# Designing a minibinder for an Immunity protein 35 domain

A phenylalanine on a β-strand marks this site on the Immunity protein 35 domain-containing protein of Nonomuraea turkmeniaca. The starting design, an 84-residue minibinder, paired its own strand with that strand and laid its second helix across the neighboring surface.

Target sequence: MVEPPEDALYEMITELALPDNTFVIVEPDEDDPTWFASVARLDDGTYEVEYRDTLHRYHRLDTATDPSRIASDVTIWTAQASRAHAALSRDSLPDF

Starting binder: SIKIHPIEFYKLLMAYKKRIEEGFKELIDALKGRDKELADRVEQVMDVILVKLHLNAKEGKEGLEKVMKMYEKAIEKLRKKVYN

Here is the predicted structure of the unmutated complex.
């Protein structure tokens, strides 16, 4: 079993409480990514967590306070998004 | 597998994100009640561009500007479809 990235994400999220490191992005390690998750530390000390997945037309924007819960939730979501992306790949922009 | 990146230019990223969202919202609102299929397509283009914006943020200002050029080309083309 490969170590889950949750611990690494938790540590990076807790470091966002420092003044100079307020934003982190989680992305697939692939050539043409179709999703991301991000965590931003807001001025009031809470966090804004964003999820966007173009293959599933999914967008969620949450405000949260607990780095441990955020790390768990982002890890779960990115694992699900990563499995779905491995099944399908997309070009840059849809035709219009 | 995943990569995790702290972002140095996050204020510029957020400003560009807002500009992209507002530009696409204008078009989606213009299509509301008239052409749902095109409105859905415009939203899909916005989603792709917003993903690319976040993914290119690790390249700093140059990466963000690259996406803004992509946005400007896409929004100009879409405006022609919406208003013509």
């Amino acid at each position: 079993m490969v170590e889950p990235p949750e611990d690494a994400l938790y540590e990076m999220i807790t470091e966002l409480a420092l003044p100079d490191n307020t934003f982190v992005i989680v992305e697939p390690d692939e050539d043409d990514p179709t999703w991301f998750a991000s965590v931003a530390r807001l001025d009031d000390g809470t966090y804004e967590v964003e999820y966007r997945d173009t293959l599933h037309r999914y967008h969620r924007l949450d405000t949260a306070t607990d780095p441990s819960r955020i790390a768990s939730d982002v890890t779960i979501w990115t694992a699900q998004a990563s499995r779905a992306h491995a099944a399908l790949s997309r070009d840059s922009l849809p035709d219009f | 597998s995943i990569k995790i990146h702290p972002i140095e230019f996050y204020k510029l990223l957020m400003a560009y994100k807002k500009r992209i969202e507002e530009g696409f919202k204008e078009l989606i609102d213009a299509l509301k009640g008239r052409d749902k299929e095109l409105a859905d397509r415009v939203e899909q283009v916005m989603d792709v561009i917003l993903v690319k914006l976040h993914l290119n943020a690790k390249e700093g200002k140059e990466g963000l500007e690259k996406v803004m050029k992509m946005y400007e080309k896409a929004i100009e083309k879409l405006r022609k479809k919406v208003y013509n």

All structures and binding effects here were computed, not measured, and may be mistaken. Each variant was built on the best design so far, the incumbent, and compared with it.

## 1. I7V

In the binder's strand, I7 formed a backbone hydrogen bond with the target's F23 and lay against F23 and I25. Valine was predicted to boost binding greatly, and the variant became the incumbent.

V7 kept those contacts, while binder F9 and Y10 gained backbone bonds to target N21. The smaller side chain, still β-branched and suited to a strand, may have let the chains settle together and extend their pairing.

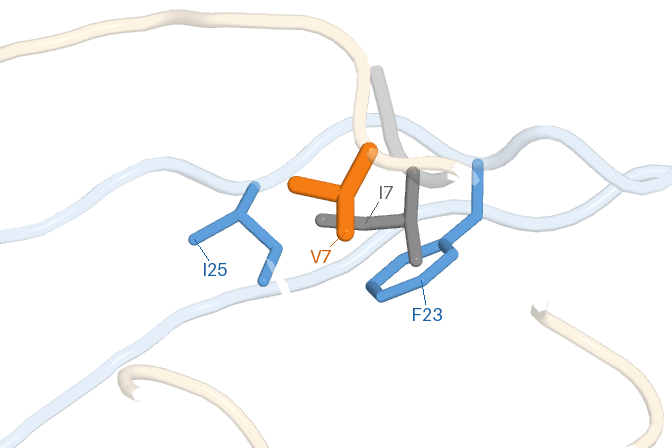
I7V beside target F23 and I25, with the old side chain in gray, the new one in orange and target residues in blue. The close-ups each come from a single predicted structure, whose polar contacts are dashed; a bond that most other predictions lack is treated as absent in the text.

## 2. E8L

The next strand residue, E8, only grazed the target's N21, T22 and F23. With leucine there, the design ranked far lower and was discarded.

L8 found no stable partner, and the backbone bonds from binder F9 and Y10 to target N21 disappeared. The likely cost was this disturbed pairing, with no buried hydrophobic surface at position 8 to compensate.

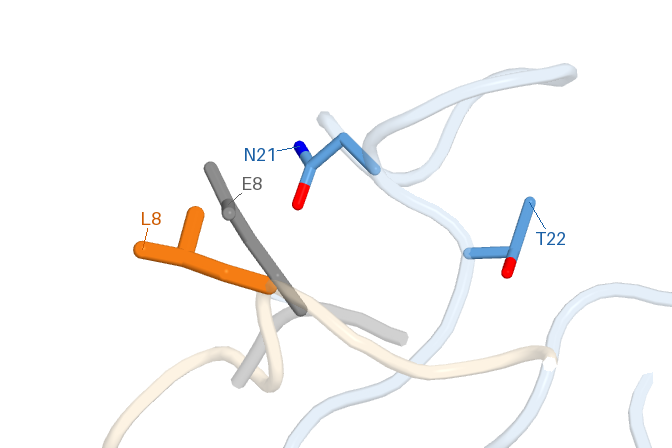
E8L with target N21 and T22.

## 3. H54L

On the binder's second helix, H54 touched target F36 and hydrogen-bonded to target E50. Its replacement was predicted to diminish binding sharply and was dropped.

L54 reached the target's F23, I25 and F36 but could not hydrogen-bond to E50, and the pairing with N21 was lost again. Histidine's flat, polar ring probably suited this boundary between hydrophobic and charged surface better.

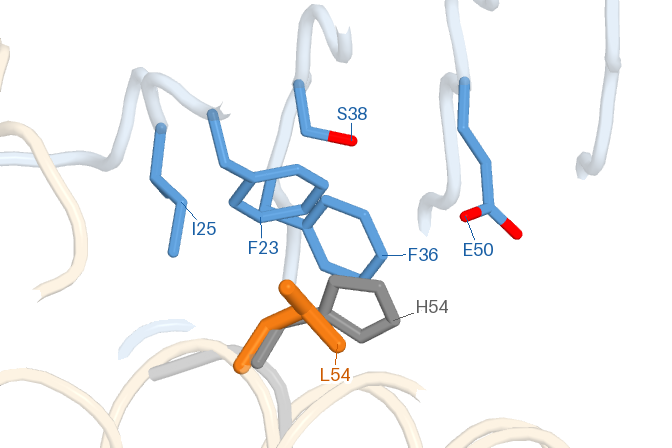
H54L among target F23, I25, F36, S38 and E50.

## 4. K52H

K52, on the same helix, skimmed the target's D32, R90, D91 and S92. Histidine left the ranking about level, so the incumbent stayed.

H52 made no lasting contact, suggesting that this peripheral position contributed little at that stage.

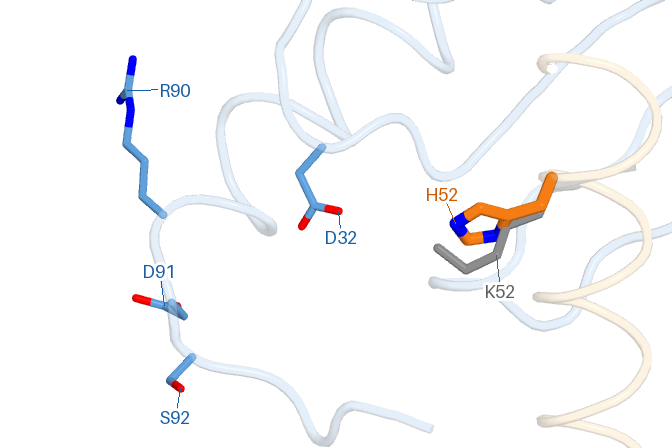
K52H near target D32, R90, D91 and S92.

## 5. K3Y/L78V

The binder's strand residue K3 paired its backbone with target E27 and rested against D29, while L78, in its third helix, touched target F96. The double variant was predicted to bind worse and was set aside.

Y3 kept those contacts and added a hydrogen bond to D29, and V78 still met F96. Losing a positive charge beside acidic residues could have hurt, as could shrinking a helical leucine, but the effects could not be separated.

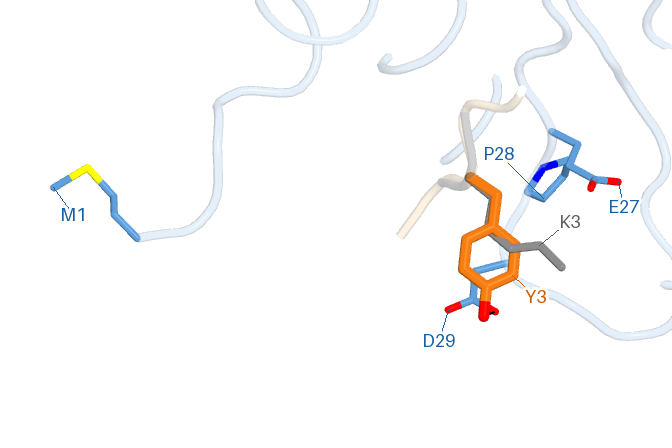
K3Y with target M1, E27, P28 and D29.

## 6. R41W/Q44R

In the binder's second helix, R41 brushed the target's D95 and F96, and Q44 lay against target R57 and P94. Together the replacements ranked higher, and both were carried forward.

W41 rested on P94. R44 retained glutamine's contacts and hydrogen-bonded to the backbone of target S92, despite the like charge of R57 nearby. Binder K3 and D40 gained salt bridges to E27 and R57, respectively, while target F96 exchanged partners in the third helix for binder V48. Aromatic rings stack well on proline, and arginine can reach distant carbonyls, so either replacement might have helped.

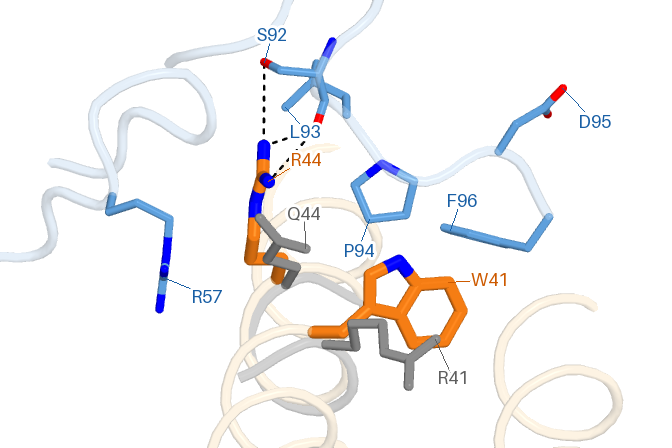
R41W/Q44R with target R57, S92, L93, P94, D95 and F96.

## 7. V51Y

The binder's V51 sat among the target's T34, F36, R52 and T54. Tyrosine was predicted to bind much worse and was not kept.

Y51 touched the same residues, but binder V45 left P94, V48 left T54, and K52 lost a salt bridge to target D32. The large ring probably shifted the helix, and new contacts elsewhere did not make up for it.

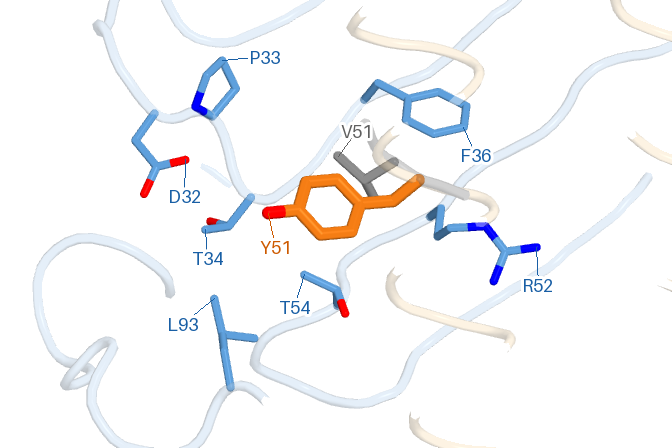
V51Y amid target D32, P33, T34, F36, R52, T54 and L93.

## 8. L55K

One helical turn along, L55 leaned on the target's E27 and P33. A steep fall in rank followed its replacement with lysine, leaving the incumbent in place.

K55 hydrogen-bonded to the backbone of target E30 and touched D31 and P33, but left E27. Binder K3 lost its salt bridge to E27, and I2 lost target V26. Although the neighborhood was acidic, leucine's compact hydrophobic shape seemed to support the adjacent strand better.

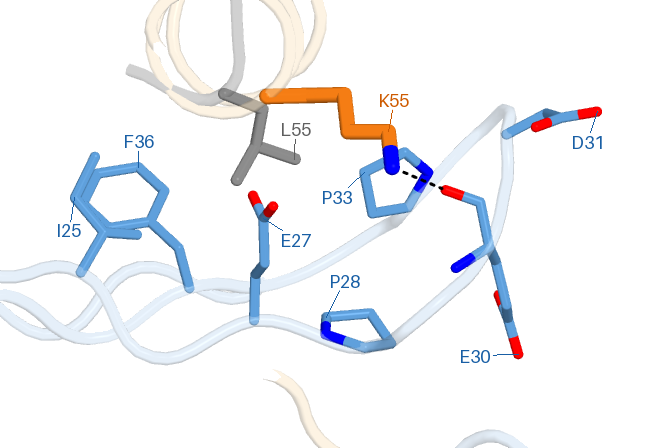
L55K with target I25, E27, P28, E30, D31, P33 and F36.

## 9. K11E

K11, in the binder's first helix, lay against target N21 and hydrogen-bonded to it through the backbone. Reversing the charge was predicted to diminish binding, and the variant was rejected.

E11 held no steady contact, and binder F9 and Y10 again lost their backbone bonds to N21. Repulsion from this acidic target may have loosened that end of the pairing.

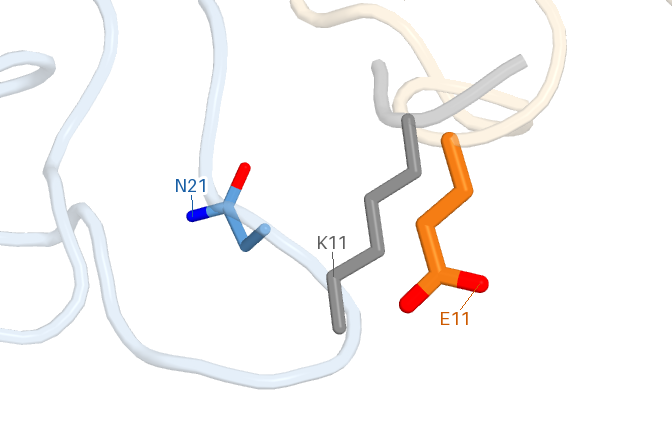
K11E beside target N21.

## 10. L13N

Also in the first helix, L13 touched the target's F23. Asparagine made no appreciable difference to predicted binding and was not adopted.

N13 still met F23. Elsewhere, binder H5 lost its hydrogen bond to E27, while K3 gained a salt bridge to D29 and H54 gained contacts with I25 and S38. Either these shifts balanced or this side of F23 had little need for a hydrophobic partner.

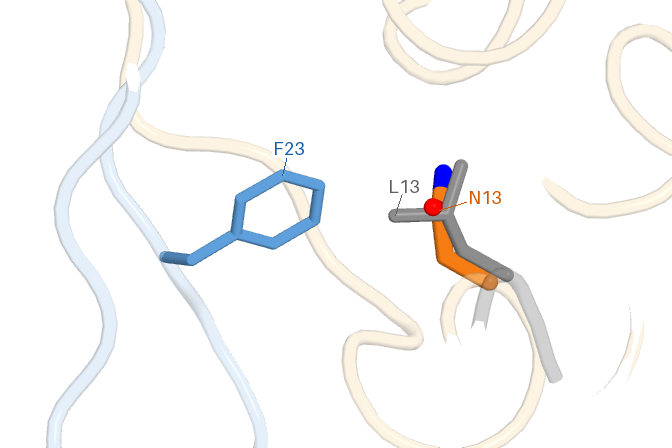
L13N beside target F23.

## 11. S1R

The binder's first residue, S1, shared a backbone hydrogen bond with target D29. The arginine variant ranked about the same, and serine remained.

R1 kept the bond without adding a salt bridge. Because the contact used the main chain, the side chain probably mattered little.

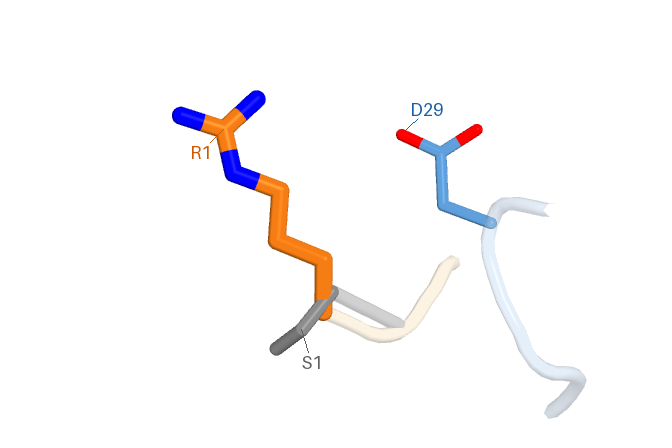
S1R beside target D29.

## 12. S1H/E8P

This variant replaced both the binder's S1, bonded to target D29, and its E8, in faint contact with target N21, T22 and F23. Predicted binding was essentially unchanged, and neither replacement was retained.

H1 preserved the backbone bond, and P8 stayed as marginal as glutamate. Proline's apparent acceptance argued against lost charge as the explanation for E8L. Local backbone shape may have mattered more.

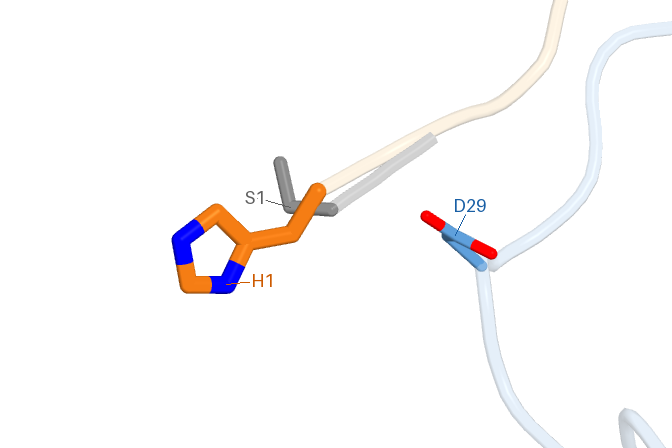
S1H beside target D29.

## 13. P6L

Within the binder's strand, P6 touched the target's helical M12. Leucine was predicted to boost binding, giving a new incumbent.

L6 lay against target T22 instead. Binder K3 gained a salt bridge to D29, H54 reached I25 and A57 reached F23, although I4 lost P5 and V7 lost I25. Proline restricts the backbone and lacks an amide hydrogen, so removing it may have relaxed the strand.

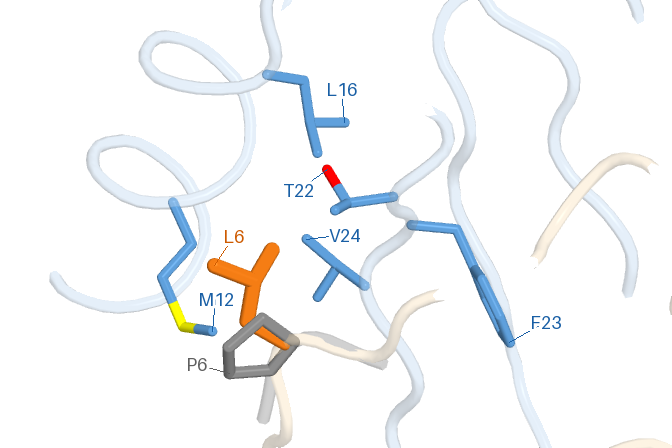
P6L with target M12, L16, T22, F23 and V24.

## 14. L6A

The newly installed L6, resting on target T22, was shortened to alanine. The variant ranked roughly alongside the incumbent, which kept its leucine.

A6 made only glancing contact with target M12, T22 and F23. Binder D47 lost a salt bridge to R57, and H54 left I25. The level result suggested that P6L had owed more to removing proline than to adding bulk.

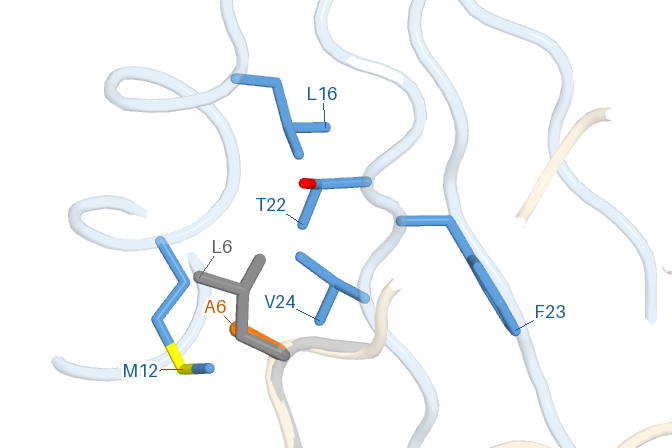
L6A with target M12, L16, T22, F23 and V24.

## 15. Y10K

The binder's Y10 bonded to target N21 through its backbone, covered F23 and A40, and hydrogen-bonded to E48. Lysine was predicted to bind about equally well and was not carried forward.

K10 lost the E48 bond but kept the N21 bonds and still touched F23 and A40. It also reached T22 and the backbones of target D20 and R41. Its long aliphatic stem and charged tip plausibly stood in for the ring and hydroxyl.

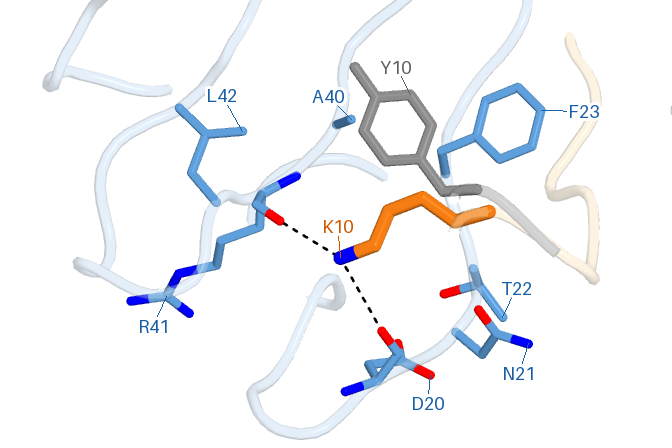
Y10K among target D20, N21, T22, F23, A40, R41 and L42.

## 16. L55Y/K58R

In this incumbent's second helix, L55 touched the target's I25, E27, P33 and F36, and K58 formed a salt bridge with E27. The pair of replacements ranked lower and was discarded.

R58 kept the salt bridge. Y55 touched E27, D31 and P33 but left I25 and F36. As with L55K, binder I2 lost target V26, hinting that position 55 was responsible, though K58R was never tested alone.

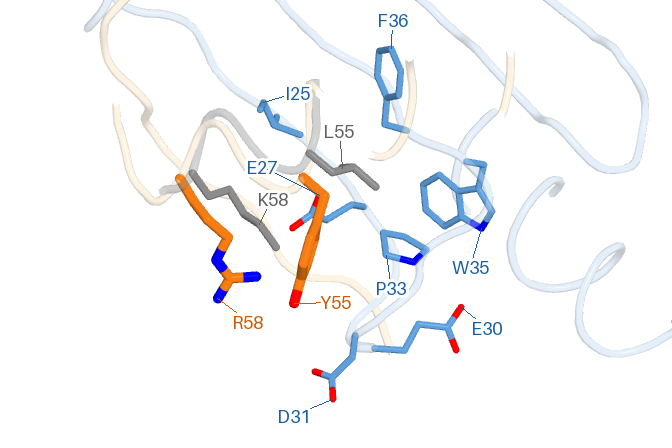
L55Y/K58R with target I25, E27, E30, D31, P33, W35 and F36.

## What the predictions favor

The best design, P6L/I7V/R41W/Q44R, ranked far higher than the start, and its interface was modelled with confidence.

Final binder: SIKIHLVEFYKLLMAYKKRIEEGFKELIDALKGRDKELADWVERVMDVILVKLHLNAKEGKEGLEKVMKMYEKAIEKLRKKVYN

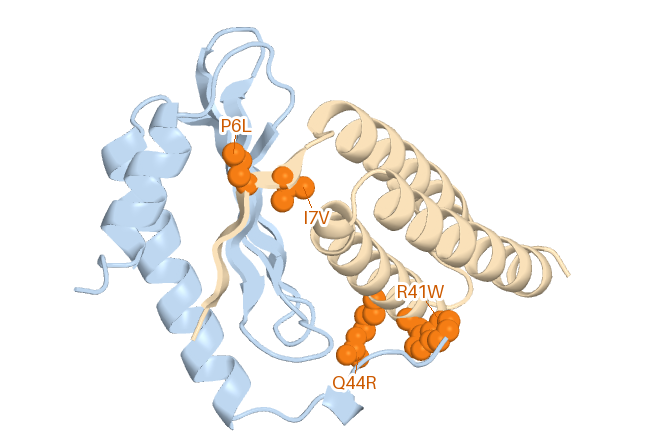
The final complex, with the target in pale blue, the binder in pale orange and side chains that differ from the start as orange spheres.

The predictions favored a binder strand paired with the target from D29 through to N21, with valine at binder position 7 and leucine or alanine, rather than proline, at 6. Hydrophobic I2 and I4, never varied, met target V26 and its neighbors. Binder positions 1, 10 and 13 tolerated quite different side chains.

On the second helix, the models preferred small valine at 51, histidine at 54 and leucine at 55, all around target F36. Tryptophan at 41 and arginine at 44 were favored as a pair near target P94. Complementary charges bordered the interface, with binder K3, K17 and K58 facing target D29, E50 and E27, and binder D40, E43 and D47 facing target R57.

The predictions argued against a bulky ring at binder position 51, leucine at 8 or 54, lysine at 55 and glutamate at 11. Above all, they favored preserving the backbone pairing with target N21, whose loss accompanied a lower rank every time.